Interviewer: How does an antibody grip a helical surface that mixes glutamates with greasy side chains? Our target is a bZIP domain-containing protein from Sordariomycetes fungi.

Target: MNQSTQALQKRLSEAIAEHGKKQEELNEILEFLETIDNADLDQMSGSASSARNRRRKAKTQTVRDEKDRYEKKRDDLEVAMARMLEKIYEIKEALNSEAH

Starting antibody, numbered sequentially along each chain: VH: QVQLKQSGPGLVQPSQSLSITCTVSGFSLTSYNVHWVRQSPGKGLEWLGVIKSDGITVYNTPFTSRLSINKDNSKSQVFFKMNSLQSNDTAIYYCARGGPNYSSYFDYWGQGTLVTVSA VL: DILLTQSPVILSVSPGERVSFSCRASQSIFFALHWYQQRTNGSPRLLIKYVIQLEDGIPSRFSGSGSGTDFTLSINSVESEDIADYYCQQEKRRPYTFGAGTKLELK

A model of the two together, with the target as the first chain:
Amino acid sequence: MNQSTQALQKRLSEAIAEHGKKQEELNEILEFLETIDNADLDQMSGSASSARNRRRKAKTQTVRDEKDRYEKKRDDLEVAMARMLEKIYEIKEALNSEAH
Amino acid sequence: QVQLKQSGPGLVQPSQSLSITCTVSGFSLTSYNVHWVRQSPGKGLEWLGVIKSDGITVYNTPFTSRLSINKDNSKSQVFFKMNSLQSNDTAIYYCARGGPNYSSYFDYWGQGTLVTVSA
Amino acid sequence: DILLTQSPVILSVSPGERVSFSCRASQSIFFALHWYQQRTNGSPRLLIKYVIQLEDGIPSRFSGSGSGTDFTLSINSVESEDIADYYCQQEKRRPYTFGAGTKLELK
């Protein structure tokens, strides 16, 4: 195997490993978002107090802000991973051309 | 060595209940999710539900009224119960481990439990 | 629910040939697609996760490609032990769904 092919194979292995690490990060974000979606903060009712209602509404807004932040993280990460996948396919195509 | 061993099998009469125990080894039920999947000639592979490492369950919508998944972490056992079986519930039932880091690919599977519901 | 359509239903090949299995999703699943092998009387066996990641212990003759809605599993030189059914599965949205499978057989 010549040095050019060895370099491409190393780049491919590193790119797949990095994509795997990003997938692990994405999975943690998705689990967090599912936990928020399963929680029904609007149905957590105290039976009477205006102070409890204000606290519940403030807690609900904080959860929505966290959800928005994690959805942004998810979207950005998915874009980055799509770019990584394109690079992986370019390296695979270059390796196929070197074999011929 | 990761293993999932299933109890079974059953010839089940219509309207009766199915119970399967999945005994796991080589990993902790507090660290991995366990899923249930069945395979039938009519619908192929069909995801039924999951019990998560924290004990939360999620069921595929058609089964929510008759499926119950529980576990005993100290005994390394997951319990699958489905009520009101009919002939179209005839299938091989599998327990399967979800991948690490909350992944829902299924990296280890039980041997399967053939369940036949008589007509 | 996300529908996965596998084609063809049956692939007939000779040992040493390259084969490809198609899986098409009814909506984008990005790269949340996995491949399984199932031999006669066996349980499914994970081959590839997240389109491109070969599971430990799986021979390097297996590879995956695709994104979005169009995915391919390839075997670059079929061996007799590869005779099995092959399934794709999506993890993008619950309920997780499987394709109907492609049977690989020898001529």

Designer: It has to accommodate charge while covering nonpolar surface. All structures and binding changes here are computed predictions, not measurements.

Interviewer: Is binding gained or reduced with heavy-chain Val58Gln and Asn101Ser plus light-chain Tyr50Thr?

Designer: Val58 grazes target Glu34, and Asn101 target Glu24 and Asn27. Tyr50 rests against target Gln23 and hydrogen-bonds to Asn27. Predicted binding is sharply reduced, with no reliable pose. I suspect threonine's shorter reach, though the substitutions aren't separated.

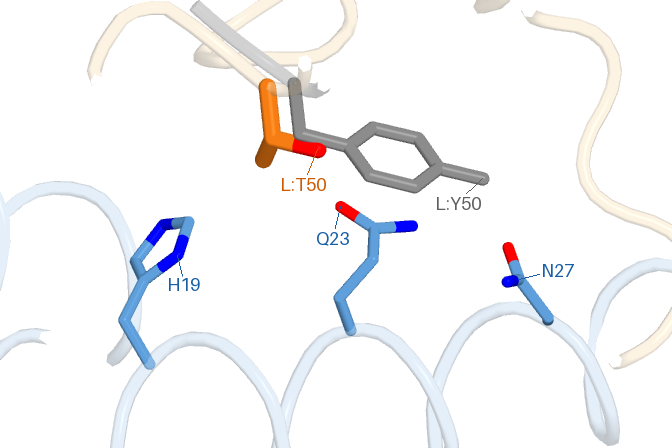
Light-chain Tyr50Thr near target Gln23 and Asn27, with the old side chain gray, the new orange and target residues blue. Throughout, dashed lines are the polar contacts of just the one model drawn; the text follows the consensus of the predictions, so the two can differ.

Interviewer: Would you expect light-chain Phe31Trp, Tyr50Thr and Arg94Tyr to loosen the hold?

Designer: Besides Tyr50's contacts, Phe31 lies against target Met81, and Arg94 salt-bridges target Glu34. Yes, the modelled hold loosens greatly. No placement is dependable, and losing charge or altering either ring could be responsible.

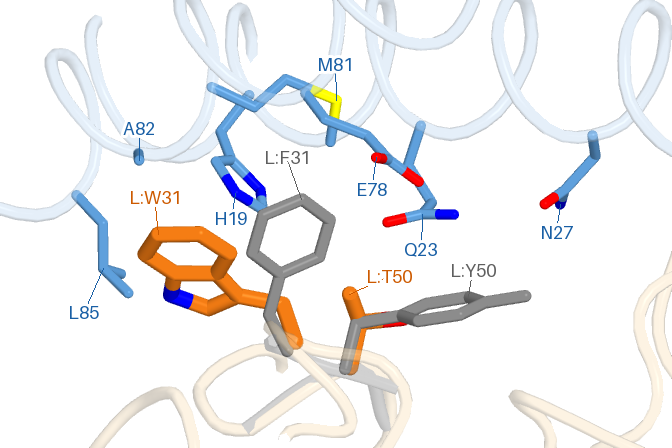
Light-chain Phe31Trp and Tyr50Thr, overlaid on the earlier pose near target Asn27 and Met81.

Interviewer: Are light-chain Phe30Ile, Glu91Arg and Arg94Lys favourable or unfavourable?

Designer: Phe30 contacts target Glu78, Glu91 has no steady partner, and Arg94 pairs with target Glu34. Neither; the prediction is roughly neutral. Ile30 keeps its contact, Arg91 brushes target Asn27 and Leu30, and Lys94 bridges target Glu31 and Glu34. Heavy-chain Ser103 loses its hydrogen bond to Asn27, perhaps offsetting any gains.

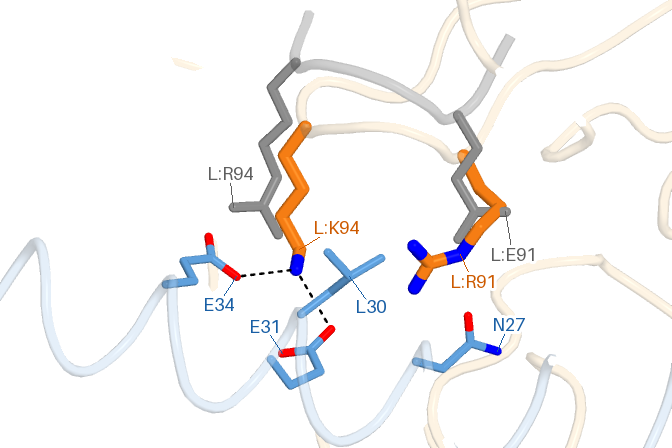
Light-chain Arg94Lys and Glu91Arg near target Asn27, Glu31 and Glu34.

Interviewer: Do light-chain Phe30Tyr, Phe31Met and Tyr50Asn leave binding unchanged?

Designer: The original rings meet target Glu78, Met81 and Gln23 respectively. No, predicted binding plunges, and the pose becomes uncertain. Removing two rings probably sacrifices too much fitted surface.

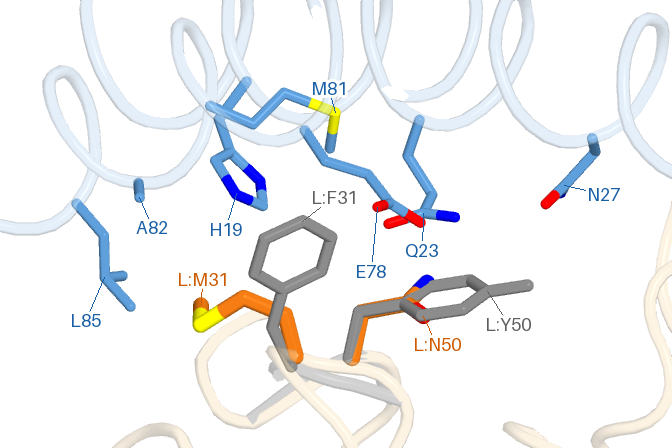
Light-chain Phe31Met and Tyr50Asn, overlaid on the earlier pose near target Gln23 and Met81.

Interviewer: Do heavy-chain Asn101Lys and light-chain Lys92Arg gain or reduce binding?

Designer: Asn101 skims target Glu24 and Asn27; Lys92 salt-bridges target Glu78. Binding is predicted to gain, making this the current lead. Lys101 only grazes Glu24, while Arg92 keeps the bridge despite nearby target Arg74. Heavy-chain Lys52 loses its bridge to target Glu34. Extra positive charge may suit this acidic surface, but the contacts explain little.

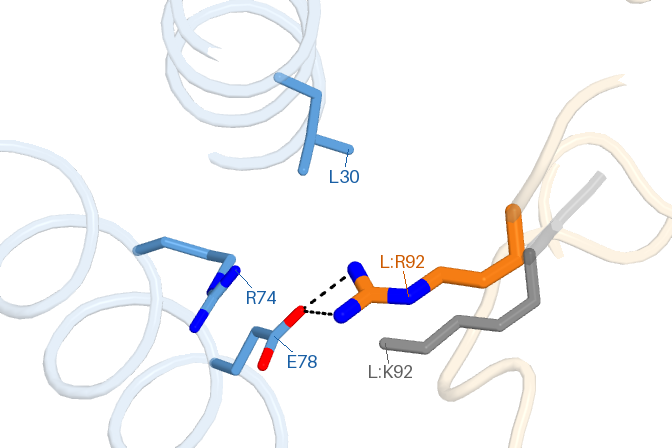
Light-chain Lys92Arg near target Arg74 and Glu78.

Interviewer: Would heavy-chain Tyr32His with light-chain Phe30Ile and Ala32Arg loosen the hold?

Designer: Only Phe30 has a steady partner, target Glu78. Yes, the computed hold loosens. His32 makes no lasting contact, Ile30 keeps Glu78, and Arg32 hydrogen-bonds to target Asn27. These contacts don't explain the loss.

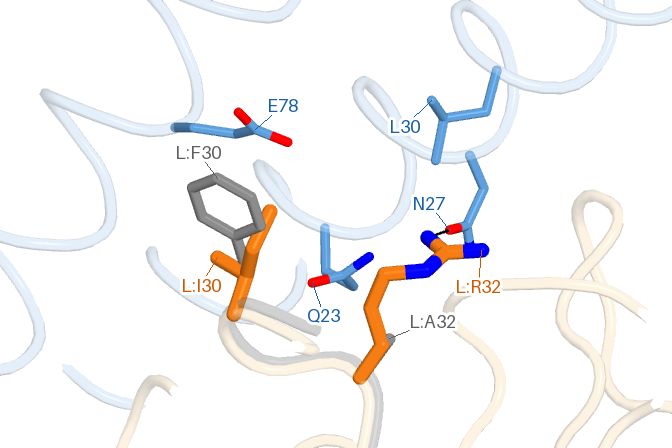
Light-chain Ala32Arg and Phe30Ile near target Asn27 and Glu78.

Interviewer: State whether heavy-chain Asp54Asn with light-chain Phe30Trp and Arg94Lys is favourable or unfavourable.

Designer: Asp54 has no stable contact, Phe30 meets target Glu78, and Arg94 now bridges target Glu31 and Glu34. Favourable in the prediction, so all three enter the current lead. Asn54 remains unpartnered, Trp30 lies against Glu78, and Lys94 bridges only Glu34. A broader ring or less negative charge might help.

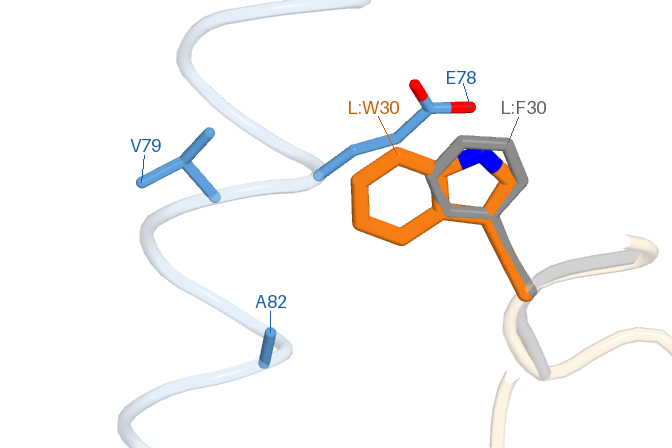
Light-chain Phe30Trp near target Glu78, Val79 and Ala82.

Interviewer: Is binding unchanged with heavy-chain Tyr102Arg and light-chain Tyr50Ile and Ile52Leu?

Designer: Tyr102 covers target Glu28 and Glu31, Tyr50 holds target Gln23 and Asn27, and Ile52 nestles against target Ile16, Leu85 and Tyr89. No, predicted binding drops steeply, without a trustworthy pose. Replacing Tyr50 is the recurring suspect.

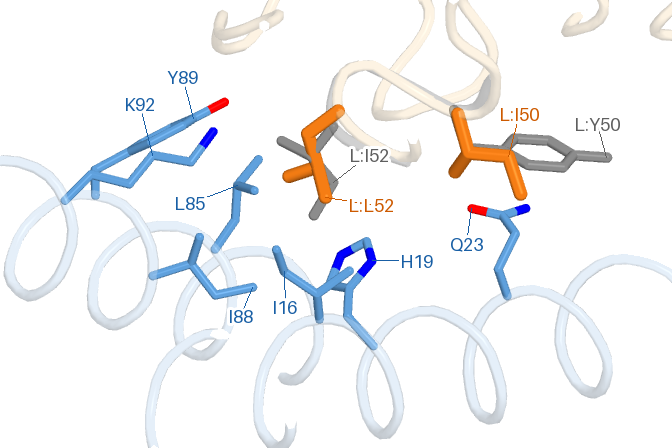
Light-chain Ile52Leu and Tyr50Ile, overlaid on the earlier pose near target Gln23, Leu85 and Tyr89.

Interviewer: Is binding gained or reduced with light-chain Phe31Gly, Arg92Leu and Lys94Leu?

Designer: Phe31 now touches target His19, Met81, Ala82 and Leu85; the other two pair with target Glu78 and Glu34. Greatly reduced, the model predicts, and no pose is convincing. Stripping the ring and both charges probably removes several anchors together.

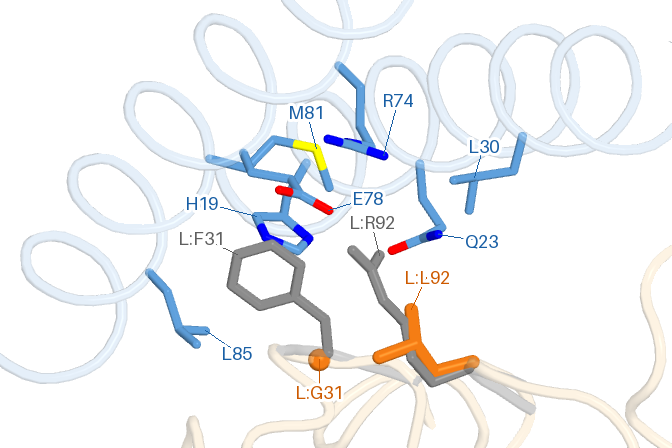
Light-chain Phe31Gly and Arg92Leu, overlaid on the earlier pose near target Glu78 and Met81.

Interviewer: Would you expect heavy-chain Ser103Asn and light-chain Tyr50His to loosen the hold?

Designer: Both original residues hydrogen-bond to target Asn27. Yes, it loosens in the model. Asn103 keeps its bond; His50 still meets target Gln23 but loses Asn27. Although light-chain Glu91 gains a bond there, histidine seems an incomplete substitute for the longer tyrosine.

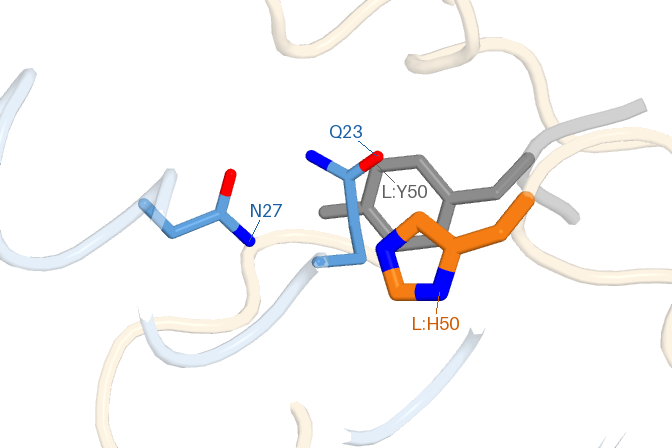
Light-chain Tyr50His near target Gln23 and Asn27.

Interviewer: Are light-chain Phe31Ile and Lys94Arg favourable or unfavourable?

Designer: Phe31 fills the patch around target Met81, and Lys94 bridges target Glu34. Strongly unfavourable, by prediction. Ile31 merely skims target His19, Gln23, Met81 and Leu85. Arg94 keeps the bridge and served in earlier leads, so the missing flat ring is the likelier cause.

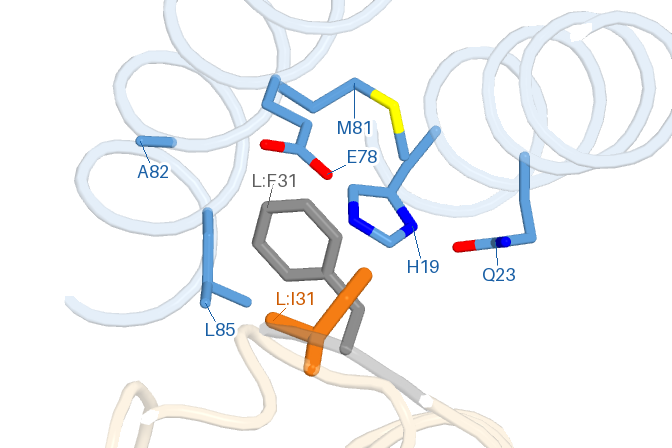
Light-chain Phe31Ile near target His19, Met81 and Leu85.

Interviewer: Do heavy-chain Lys52Thr and Ser103His leave binding unchanged?

Designer: Lys52 bridges target Glu31 and Glu34 in this lead, and Ser103 bonds to target Asn27. No, computed binding falls a long way. His103 keeps that bond and adds contact with target Glu24, but Thr52 loses steady contact. The lost charge pairing probably dominates.

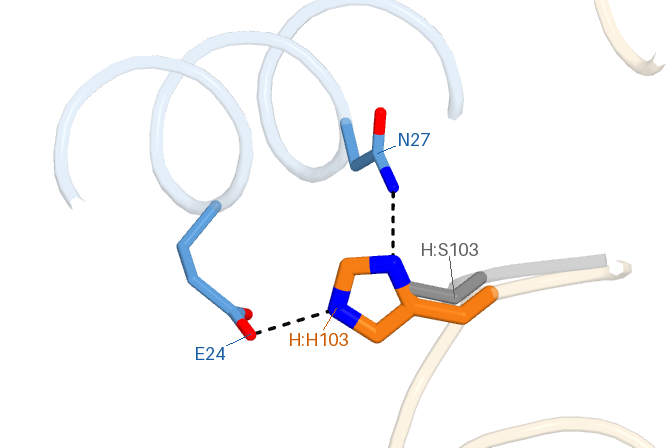
Heavy-chain Ser103His near target Glu24 and Asn27.

Interviewer: Is binding gained or reduced with heavy-chain Lys101Asp and light-chain Tyr50Ile and Gln53Asn?

Designer: Lys101 brushes target Glu24 and Asn27, Tyr50 holds target Gln23 and Asn27, and Gln53 skims target Ile16 and Gly20. Predicted binding is severely reduced, leaving the placement unresolved. Aspartate may repel Glu24, compounding the tyrosine's removal.

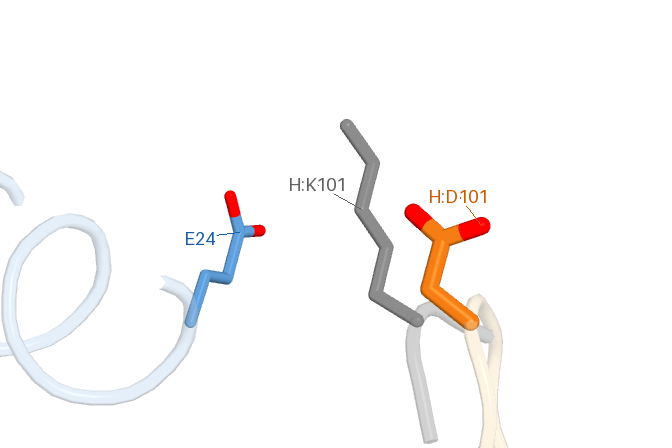
Heavy-chain Lys101Asp, overlaid on the earlier pose near target Glu24.

Interviewer: Would heavy-chain Tyr102Leu with light-chain Val51Leu and Glu91Gln loosen the hold?

Designer: Tyr102 covers target Glu28 and Glu31, Val51 grazes target Tyr89, and Glu91 grazes target Asn27. No, the predicted hold tightens, and this becomes the current lead. Leu102 adds contact with Asn27, while Leu51 and Gln91 touch only lightly. Heavy-chain Lys101 gains a backbone hydrogen bond to Asn27, and light-chain Arg92 reaches target Leu30. Closer seating and one less acid may both contribute.

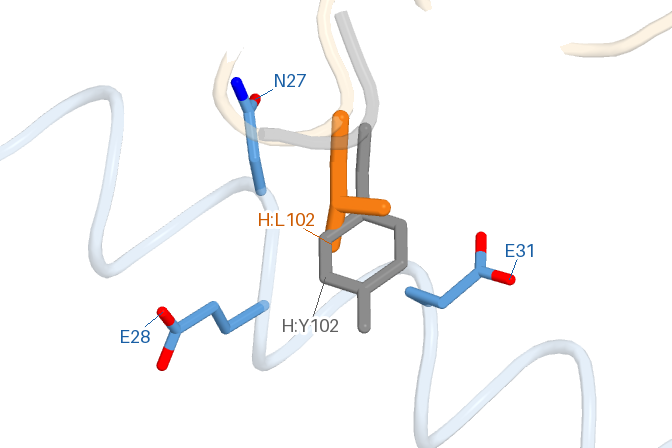
Heavy-chain Tyr102Leu near target Asn27, Glu28 and Glu31.

Interviewer: State whether light-chain Phe31Ile with Tyr50Leu is favourable or unfavourable.

Designer: Phe31 occupies the target's Met81 patch, and Tyr50 engages target Gln23 and Asn27. Very unfavourable in the model, with no credible pose. Branched side chains apparently cannot replace these rings, and leucine's offers no hydrogen bond.

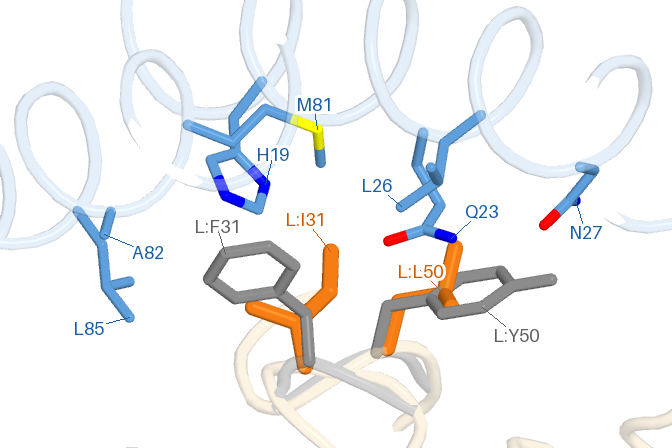
Light-chain Phe31Ile and Tyr50Leu, overlaid on the earlier pose near target Asn27 and Met81.

Interviewer: Do light-chain Gln53Ile and Arg92Trp leave binding unchanged?

Designer: Gln53 skims target Ile16 and Gly20; Arg92 contacts target Leu30 and bridges Glu78, near Arg74. No, predicted binding goes far down. Ile53 remains peripheral, and Trp92 touches Leu30 and Glu78 without a salt bridge. That bridge likely outweighs any repulsion from Arg74.

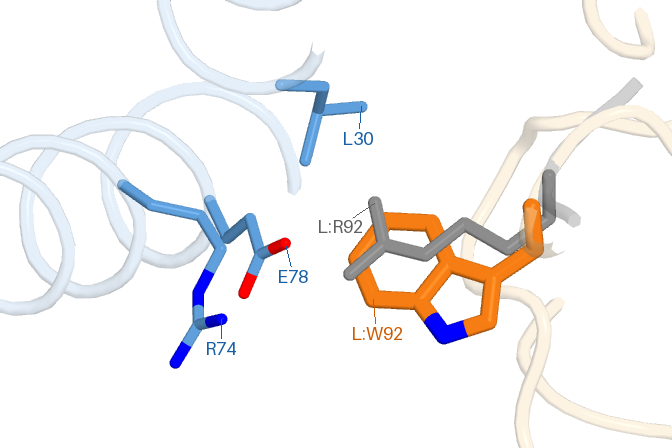
Light-chain Arg92Trp near target Leu30, Arg74 and Glu78.

Interviewer: Which design comes out best?

Designer: The current lead, confidently posed and predicted to bind far better than the start. It carries heavy-chain Asp54Asn, Asn101Lys and Tyr102Leu, and light-chain Phe30Trp, Val51Leu, Glu91Gln, Lys92Arg and Arg94Lys.

Its sequence: VH: QVQLKQSGPGLVQPSQSLSITCTVSGFSLTSYNVHWVRQSPGKGLEWLGVIKSNGITVYNTPFTSRLSINKDNSKSQVFFKMNSLQSNDTAIYYCARGGPKLSSYFDYWGQGTLVTVSA VL: DILLTQSPVILSVSPGERVSFSCRASQSIWFALHWYQQRTNGSPRLLIKYLIQLEDGIPSRFSGSGSGTDFTLSINSVESEDIADYYCQQQRRKPYTFGAGTKLELK

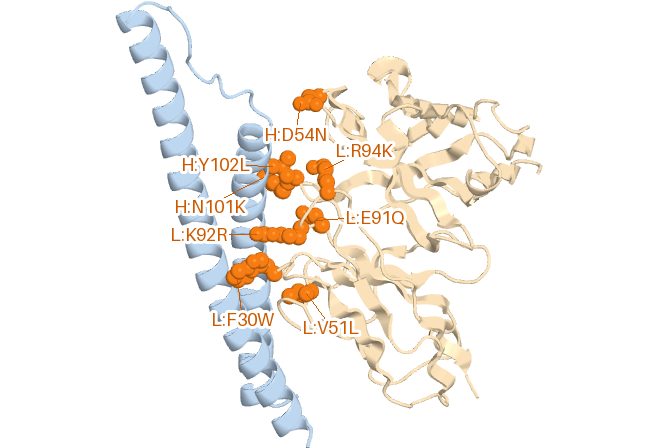
The final complex, target pale blue and binder pale orange, with side chains changed from the start as orange spheres.

Interviewer: What does this target want from a binder?

Designer: The predictions favour light-chain Phe31 against the target's Met81 patch, light-chain Tyr50 at target Gln23 and Asn27, and nonpolar light-chain Ile52 against target Leu85 and Tyr89. They favour positive side chains at heavy-chain 52 and light-chain 92 and 94, facing target Glu31, Glu78 and Glu34 respectively. Around target Asn27, heavy-chain Lys101, Leu102 and Ser103 supply packing and hydrogen bonds.

No substitution is tested alone, so individual credit remains an inference. Still, the predictions argue against replacing light-chain Phe31 or Tyr50, trading salt bridges for uncharged side chains, or adding acid beside the target's glutamates.